User: The target is dihydrofolate reductase.

Target sequence: MKPTNGWRFGKLRCSAILAAMNQTPLPLAMIAALAQNRVIGLDNRMPWHLPADLKHFKAMTLGKPIIMGRKTWDSLGRPLPGRLNLVVSRQADLQLDGAETFTDLDAALVRAEQWAREQGVDELMLIGGAQLYAQALGQAQRLYLTRIDAAPEGDAFFPAFDEAEWQCVESQPHPAEGEAPAYRFETWQKQR

Starting binder: MSSKELEEVAKKLVEEAKKHLDTEEGREILMRAQIVQVFADEFSAETAKKYIKFLKKAAKSAEKKGEKKLAILTRRLVRALEKFVASQ

Folding the sequences together gives this model.
Amino acid sequence: MKPTNGWRFGKLRCSAILAAMNQTPLPLAMIAALAQNRVIGLDNRMPWHLPADLKHFKAMTLGKPIIMGRKTWDSLGRPLPGRLNLVVSRQADLQLDGAETFTDLDAALVRAEQWAREQGVDELMLIGGAQLYAQALGQAQRLYLTRIDAAPEGDAFFPAFDEAEWQCVESQPHPAEGEAPAYRFETWQKQR
Amino acid sequence: MSSKELEEVAKKLVEEAKKHLDTEEGREILMRAQIVQVFADEFSAETAKKYIKFLKKAAKSAEKKGEKKLAILTRRLVRALEKFVASQ
């Protein structure tokens, strides 16, 4: 018999119906704060304190499914409220209170898209860390980058990307204030 | 307990936790306090209970280490979150 949607019936192929109804995958965006040298972290933490970036992150992720690696989950320590938290880890039996866990990125993306469509949300959001950014870059359609005018020491990096394949469609500069570095919020769109 | 009041209590803890970045505990308190400060209007009672559980342990640890102000402010955030949960 059929799942709960009441549409699996006789010889009609439910998979064909779903494919016709799901014509375009929802875009995957990646959000990151990175220094001039592409550092995003040192010892599983960000090497800067920039409250405006956390507020920007909140606004950009609001109500979306958020996908992250285990190290990013550990640095947050608890689920981000108001969002579906999806954690990718090679540990097959991982149980995280307040998150759904997956052993590979593609499984997490399938779940994220299902949830987003159910909620009427139009974007999936990958929030880190370095390994997942590198793995997902070829699939991403949008980048939300905070560019921090600093070059700190780090052990985690945002992947280099070919800016000819991407178009910066928005840039909002913010000057240095006191000891806080200058930064800018950028939105990049995948060309084609 | 309003999200604005929760935000203000969390802000005071953020300011104190910045003085304790030489320890993993201080860094962990800072991250959670910042999340409460910024995401206060999006907290559910379920999420708040998870934050309460962590922060109670952190306050006890800070007290044992003689970090008196950090412990006091962490407990203030716990009580604010508990009031938030009770008001749901």
């Amino acid at each position: 018999m059929k799942p709960t949607n009441g549409w699996r019936f006789g010889k009609l192929r439910c998979s064909a119906i779903l494919a016709a109804m799901n014509q375009t995958p929802l875009p995957l965006a990646m959000i990151a704060a990175l220094a001039q040298n592409r550092v995003i972290g040192l010892d599983n933490r960000m090497p800067w304190h920039l409250p405006a970036d956390l507020k920007h992150f909140k606004a950009m992720t609001l109500g979306k499914p958020i996908i992250m690696g285990r190290k990013t989950w550990d640095s947050l320590g608890r689920p981000l409220p108001g969002r579906l938290n999806l954690v990718v880890s090679r540990q097959a039996d991982l149980q995280l209170d307040g998150a759904e866990t997956f052993t590979d990125l593609d499984a997490a993306l399938v779940r994220a898209e299902q949830w987003a469509r159910e909620q009427g949300v139009d974007e999936l959001m990958l929030i880190g860390g370095a390994q997942l950014y590198a793995q997902a870059l070829g699939q991403a359609q949008r980048l939300y980058l905070t560019r921090i005018d600093a070059a700190p020491e780090g052990d985690a990096f945002f992947p280099a990307f070919d800016e000819a394949e991407w178009q910066c469609v928005e840039s909002q500069p913010h000057p240095a204030e006191g000891e806080a570095p200058a930064y800018r919020f950028e939105t990049w769109q995948k060309q084609r | 307990m309003s999200s604005k009041e929760l935000e203000e209590v969390a802000k005071k803890l953020v300011e104190e936790a910045k003085k304790h970045l030489d320890t993993e505990e201080g860094r962990e308190i800072l991250m959670r306090a910042q999340i409460v400060q910024v995401f206060a209007d999006e907290f559910s009672a379920e999420t708040a209970k998870k934050y309460i559980k962590f922060l109670k342990k952190a306050a006890k640890s800070a007290e044992k280490k003689g970090e008196k102000k950090l412990a006091i402010l962490t407990r203030r955030l716990v009580r604010a979150l508990e009031k938030f949960v009770a008001s749901q």

All structures and binding outcomes here are computed predictions, not laboratory measurements.

Good or bad for binding: I35Y with D41S?

Reply: Very bad, by prediction. In the binder's second helix, I35 rests against target L80 and D41 forms a salt bridge with target K58. The edited design has no reliable pose. Crowding by tyrosine or loss of the charge pair could be responsible. The starting binder remains the template, the best design so far and the basis for the next.

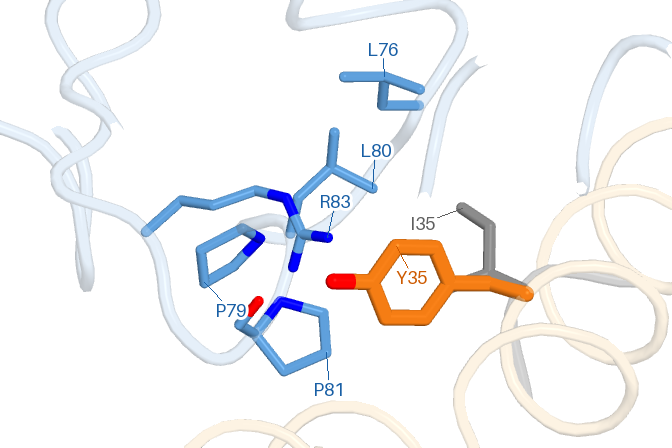
I35Y is overlaid on the template's pose near target L76, P79, L80, P81 and R83, with the old side chain gray, the new one orange and target residues blue. Each close-up shows one of several predicted models, with close polar atoms joined by dashes; some don't hold up in repeat predictions, and the text doesn't count them.

User: What would you expect from E42R?

Reply: Expect much weaker binding. Binder E42 lies against target K58 and pairs with target R83. Arginine would put a positive charge beside both, which may be why the model cannot place this design confidently.

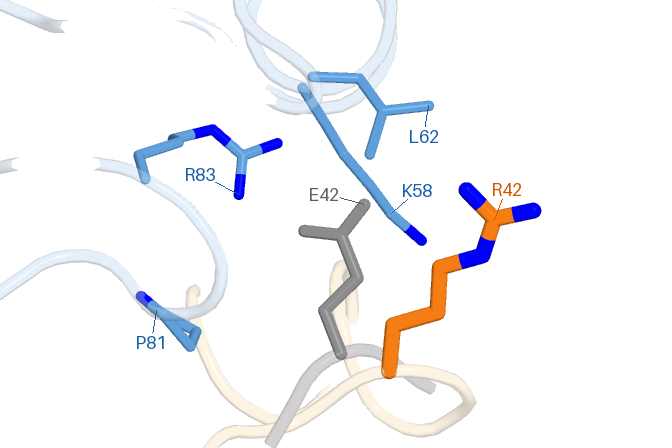
E42R is overlaid on the template's pose beside target K58, L62, P81 and R83.

User: Could E42T boost affinity?

Reply: No, predicted binding drops sharply, again without a dependable pose. Threonine is short and neutral, so avoiding repulsion seems insufficient: the position appears to need an acid that reaches target R83. The template keeps E42.

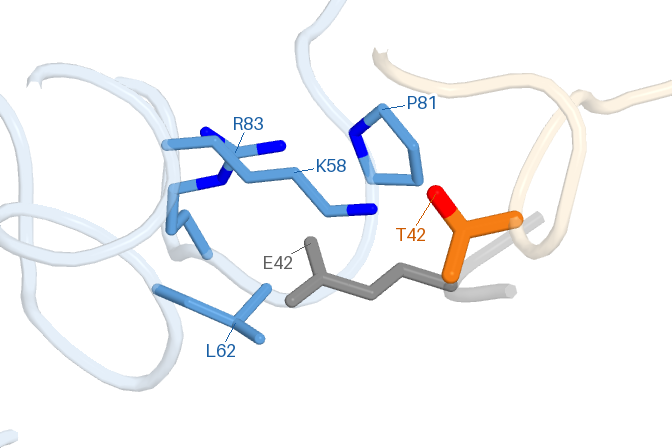
E42T is shown with target K58, L62, P81 and R83.

User: If the template acquires L30F and F54Y, which way does binding move?

Reply: Upward, the model predicts. Binder L30 has no steady target contact, whereas F30 leans on target H49. Binder Y54 preserves the ring's contact with target R78 and adds a hydrogen bond to it. Either edit could supply the gain, and both join the template.

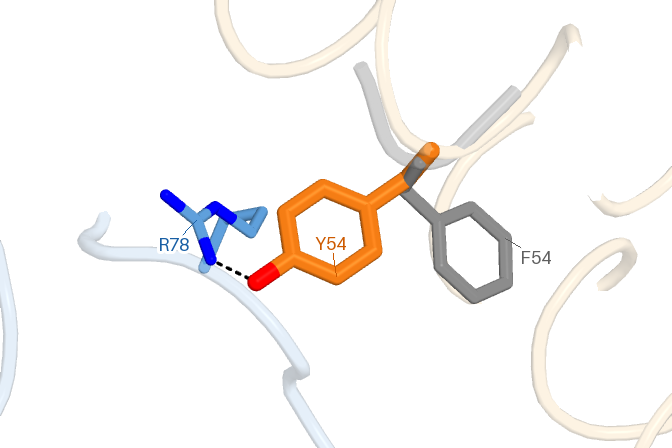
F54Y is shown beside target R78.

User: Tell me whether V14K affects binding.

Reply: It seems to: predicted binding weakens greatly. Binder V14, in the first helix, has no lasting target contact, and the edited design has no trustworthy pose, so contacts do not explain the loss. A charge here might disturb the binder's own fold. V14 stays.

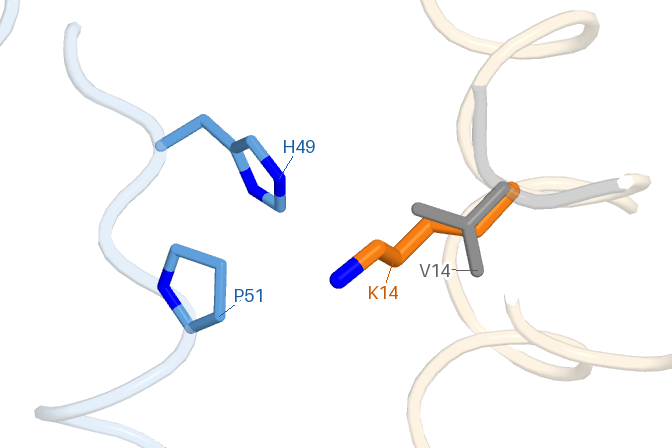
V14K is overlaid on the template's pose near target H49 and P51.

User: Good or bad for binding: F43L?

Reply: Bad, with a large predicted loss. F43 sits in a binder loop against target P81, and with leucine the pose becomes uncertain. Aromatic faces stack well on proline rings, an interaction leucine probably cannot replace. F43 stays.

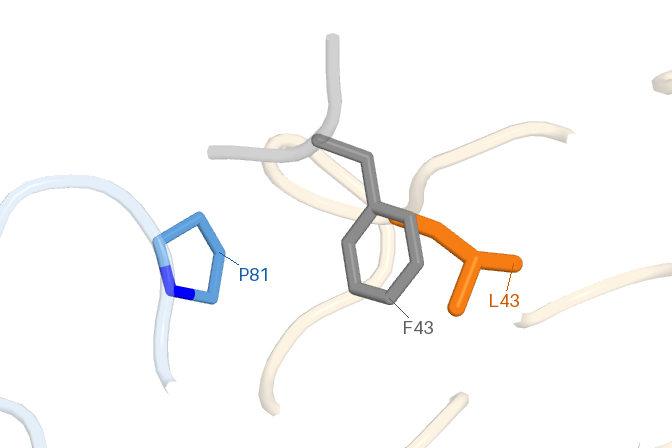
F43L is shown beside target P81.

User: What would you expect from F30H?

Reply: Expect roughly unchanged binding. Histidine lies against target H49 as phenylalanine does, suggesting that either flat ring serves. The template keeps F30.

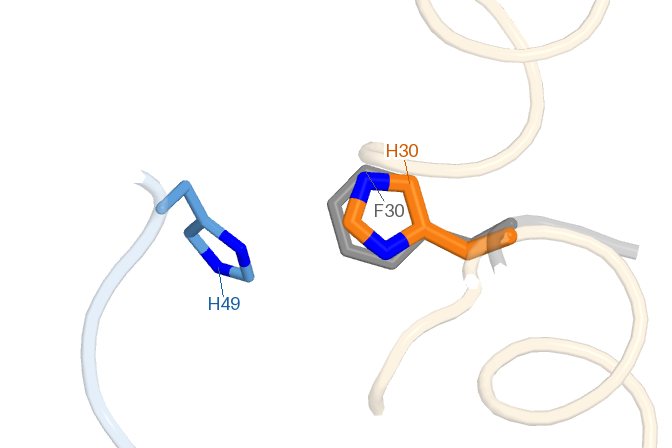
F30H is shown beside target H49.

User: Could Y51L boost affinity?

Reply: No, it is predicted to reduce binding severely. Y51, in the binder's third helix, rests on target R78, while the leucine design has no reliable placement. A ring probably suits arginine's flat, charged group better than a branched chain does. Y51 stays.

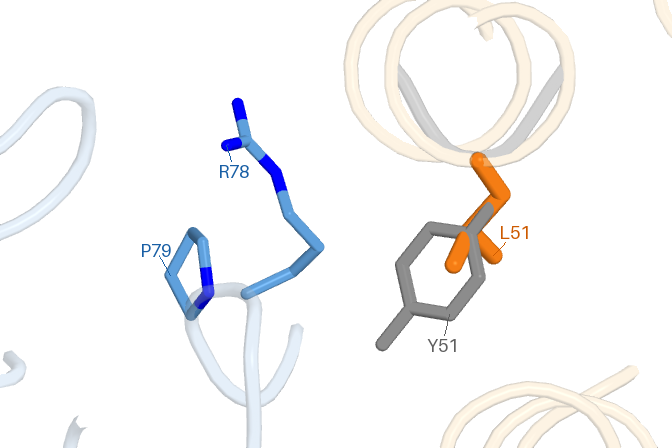
Y51L is overlaid on the template's pose beside target R78 and P79.

User: If the template acquires K57L, which way does binding move?

Reply: Upward, by prediction. Neither residue at this third-helix position touches the target steadily, though binder T47 gains contact with target P81. The benefit is presumably indirect, perhaps through better packing of the binder's helices. K57L is carried forward.

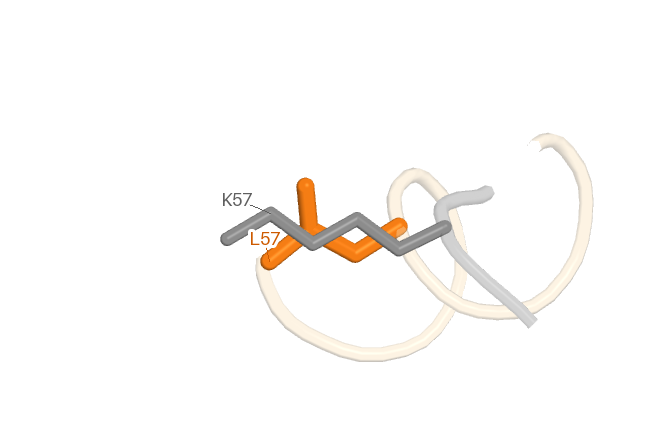
K57L is shown with no target residue close enough to draw.

User: Tell me whether K50I affects binding.

Reply: It seems to: predicted binding improves greatly. K50, in the binder's third helix, touches target P79 and forms a salt bridge with target D97. Isoleucine gives up the bridge but still touches both, and its compact, nonpolar shape may fit the proline better.

Elsewhere, binder M31, I35 and Y51 gain contacts with target S75, P81 and P79, respectively, while binder R27, R32 and F39 lose theirs with target R45, G77 and L80. The benefit may therefore involve a wider resettling of the interface. K50I joins the template.

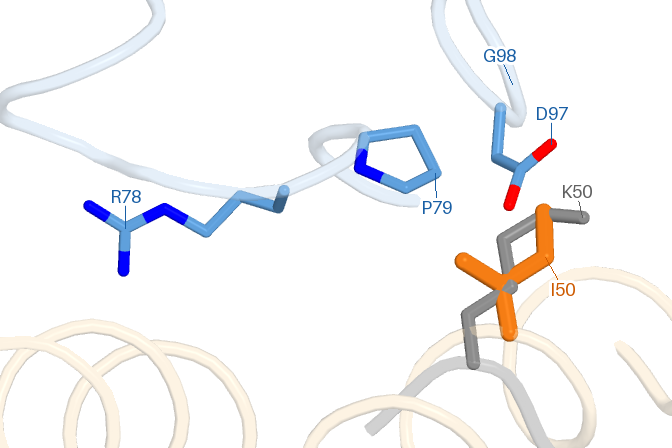
K50I is shown with target R78, P79, D97 and G98.

User: Good or bad for binding: Y51L on this new template?

Reply: Very bad in the model, as before. Binder Y51 now lies against target R78 and P79 and hydrogen-bonds to the P79 backbone. Leucine, lacking both ring and hydroxyl, makes no steady target contact. Binder I35 also parts from target P81, and binder F39 from target F57. Y51 stays.

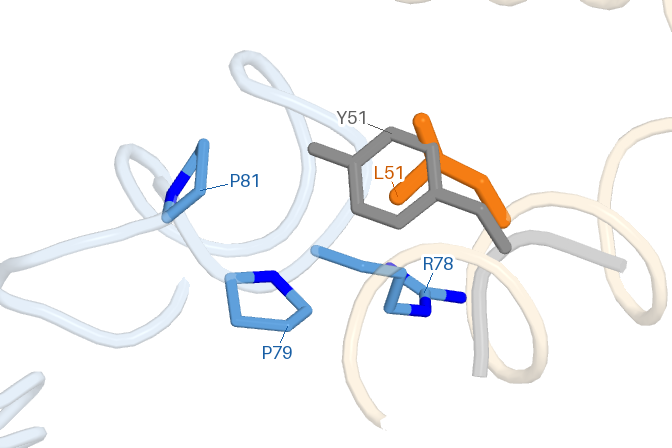
Y51L is shown with target R78, P79 and P81.

User: What would you expect from F39Y with F43V?

Reply: Expect far weaker binding. F39, in the binder's second helix, nestles among target L54, F57, K58, P81 and R83. Tyrosine adds a hydrogen bond to R83 but leaves the nonpolar L54 and F57. Binder V43 still touches target P81, though without an aromatic face, and binder D41 loses its bridge to target K58. Either edit could do the damage, and neither is kept.

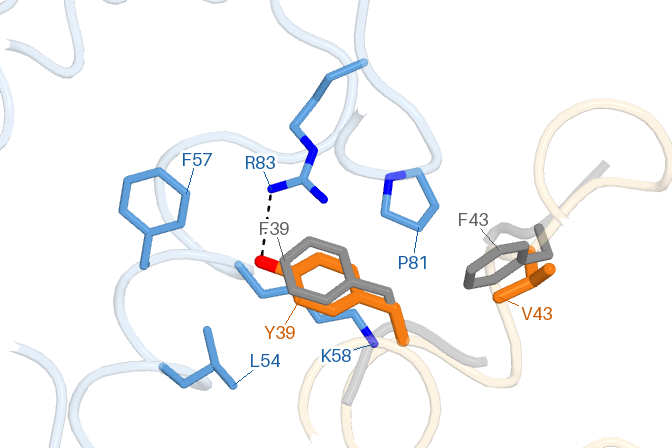
F39Y and F43V are shown with target L54, F57, K58, P81 and R83.

User: Could Q34M boost affinity?

Reply: No, predicted binding falls. Q34, in the binder's second helix, only grazes target L54, whereas methionine settles against target H49 and L54. Among other shifts, binder M31 loses target S75 and binder I35 loses target P81, so the local gain may cost fit elsewhere. Q34 stays.

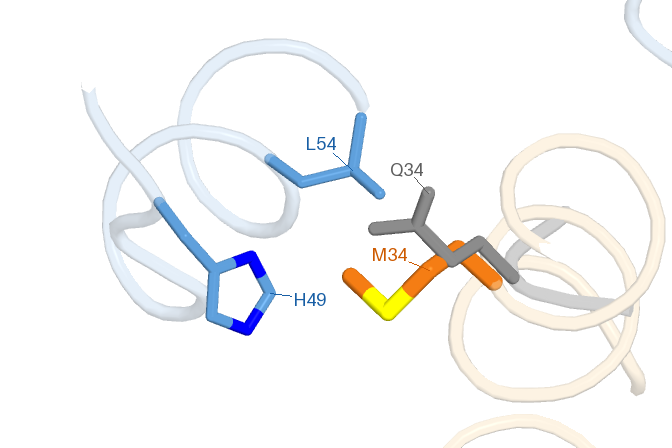
Q34M is shown with target H49 and L54.

User: If the template acquires L21Q, which way does binding move?

Reply: Downward, the model predicts. Either residue in this binder loop merely brushes target R45, so local contacts explain little. Binder Y54 gains target R78, but binder M31 and I35 again lose target S75 and P81, suggesting an indirect effect. L21 stays.

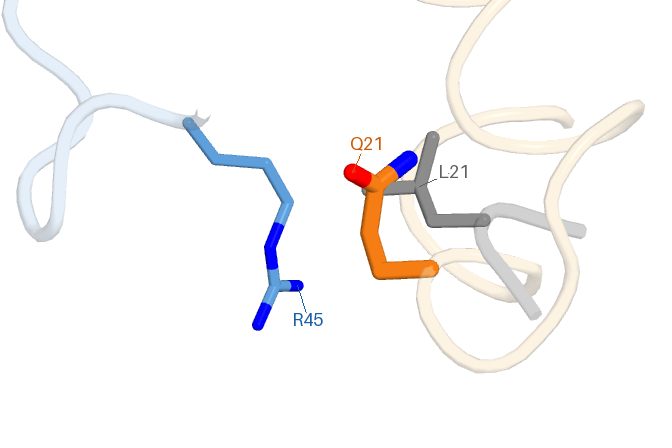
L21Q is shown beside target R45.

User: Tell me whether I35Q affects binding.

Reply: It seems to: computed binding weakens sharply. Binder I35 fits against target L80 and P81, while glutamine only skims target L76. Binder F39 also loses target L54 and F57. A polar amide probably suits this nonpolar patch poorly, and I35 stays.

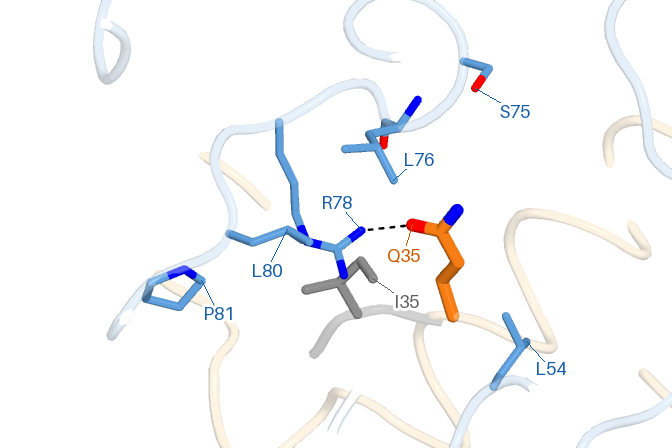
I35Q is shown with target L54, S75, L76, R78, L80 and P81.

User: Good or bad for binding: F30H with F39S?

Reply: Bad, by prediction. Either ring at binder position 30 now hardly reaches target H49. The small serine keeps only target K58 from F39's partners, and binder E42 loses its bridge to target R83. Since F30H alone is about neutral on an earlier template, F39S is the likelier cause. Neither edit is kept.

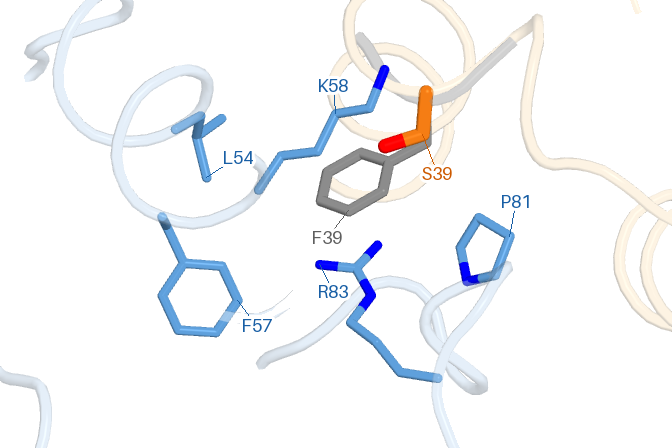
F39S is shown with target L54, F57, K58, P81 and R83.

User: Which design is best overall?

Reply: The one carrying L30F, K50I, F54Y and K57L, which is predicted to bind far better than the start.

Final sequence: MSSKELEEVAKKLVEEAKKHLDTEEGREIFMRAQIVQVFADEFSAETAKIYIKYLKLAAKSAEKKGEKKLAILTRRLVRALEKFVASQ

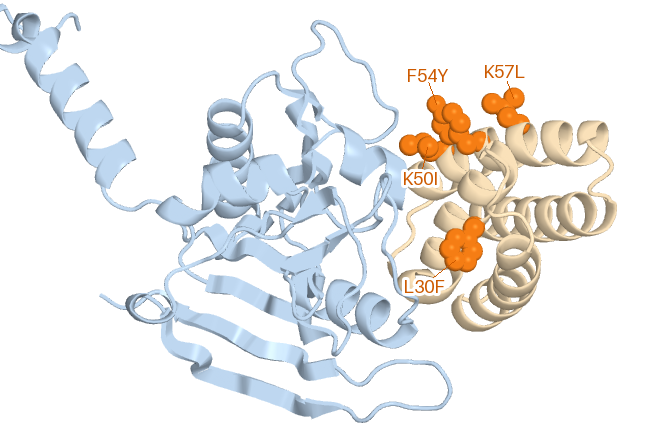
The final complex shows the target in pale blue and the binder in pale orange, with side chains that differ from the start as orange spheres.

User: What does this target want from a binder?

Reply: The predictions favor a nonpolar center flanked by complementary charges. On the binder's second helix, hydrophobic M31, I35, V38 and F39 cover target S75, L76, L80, P81 and the helix from L54 to K58. Acidic binder D41 and E42 pair with target K58 and R83.

Along the target's R78 to P81 loop, they favor an aromatic ring at binder position 43, isoleucine over lysine at 50, and tyrosine at 51 for packing and a backbone hydrogen bond. In the final model, binder T47 also touches target P81, while binder K53 and Y54 engage target D97 through a salt bridge and a hydrogen bond. Away from the main interface, nonpolar residues fare better at binder positions 14, 21 and 57.

They argue against removing the acid at binder position 42, making 35 polar, replacing the ring at 43 or 51 with leucine, and, less certainly, altering F39. Extra contact alone, as with Q34M, does not ensure better predicted binding.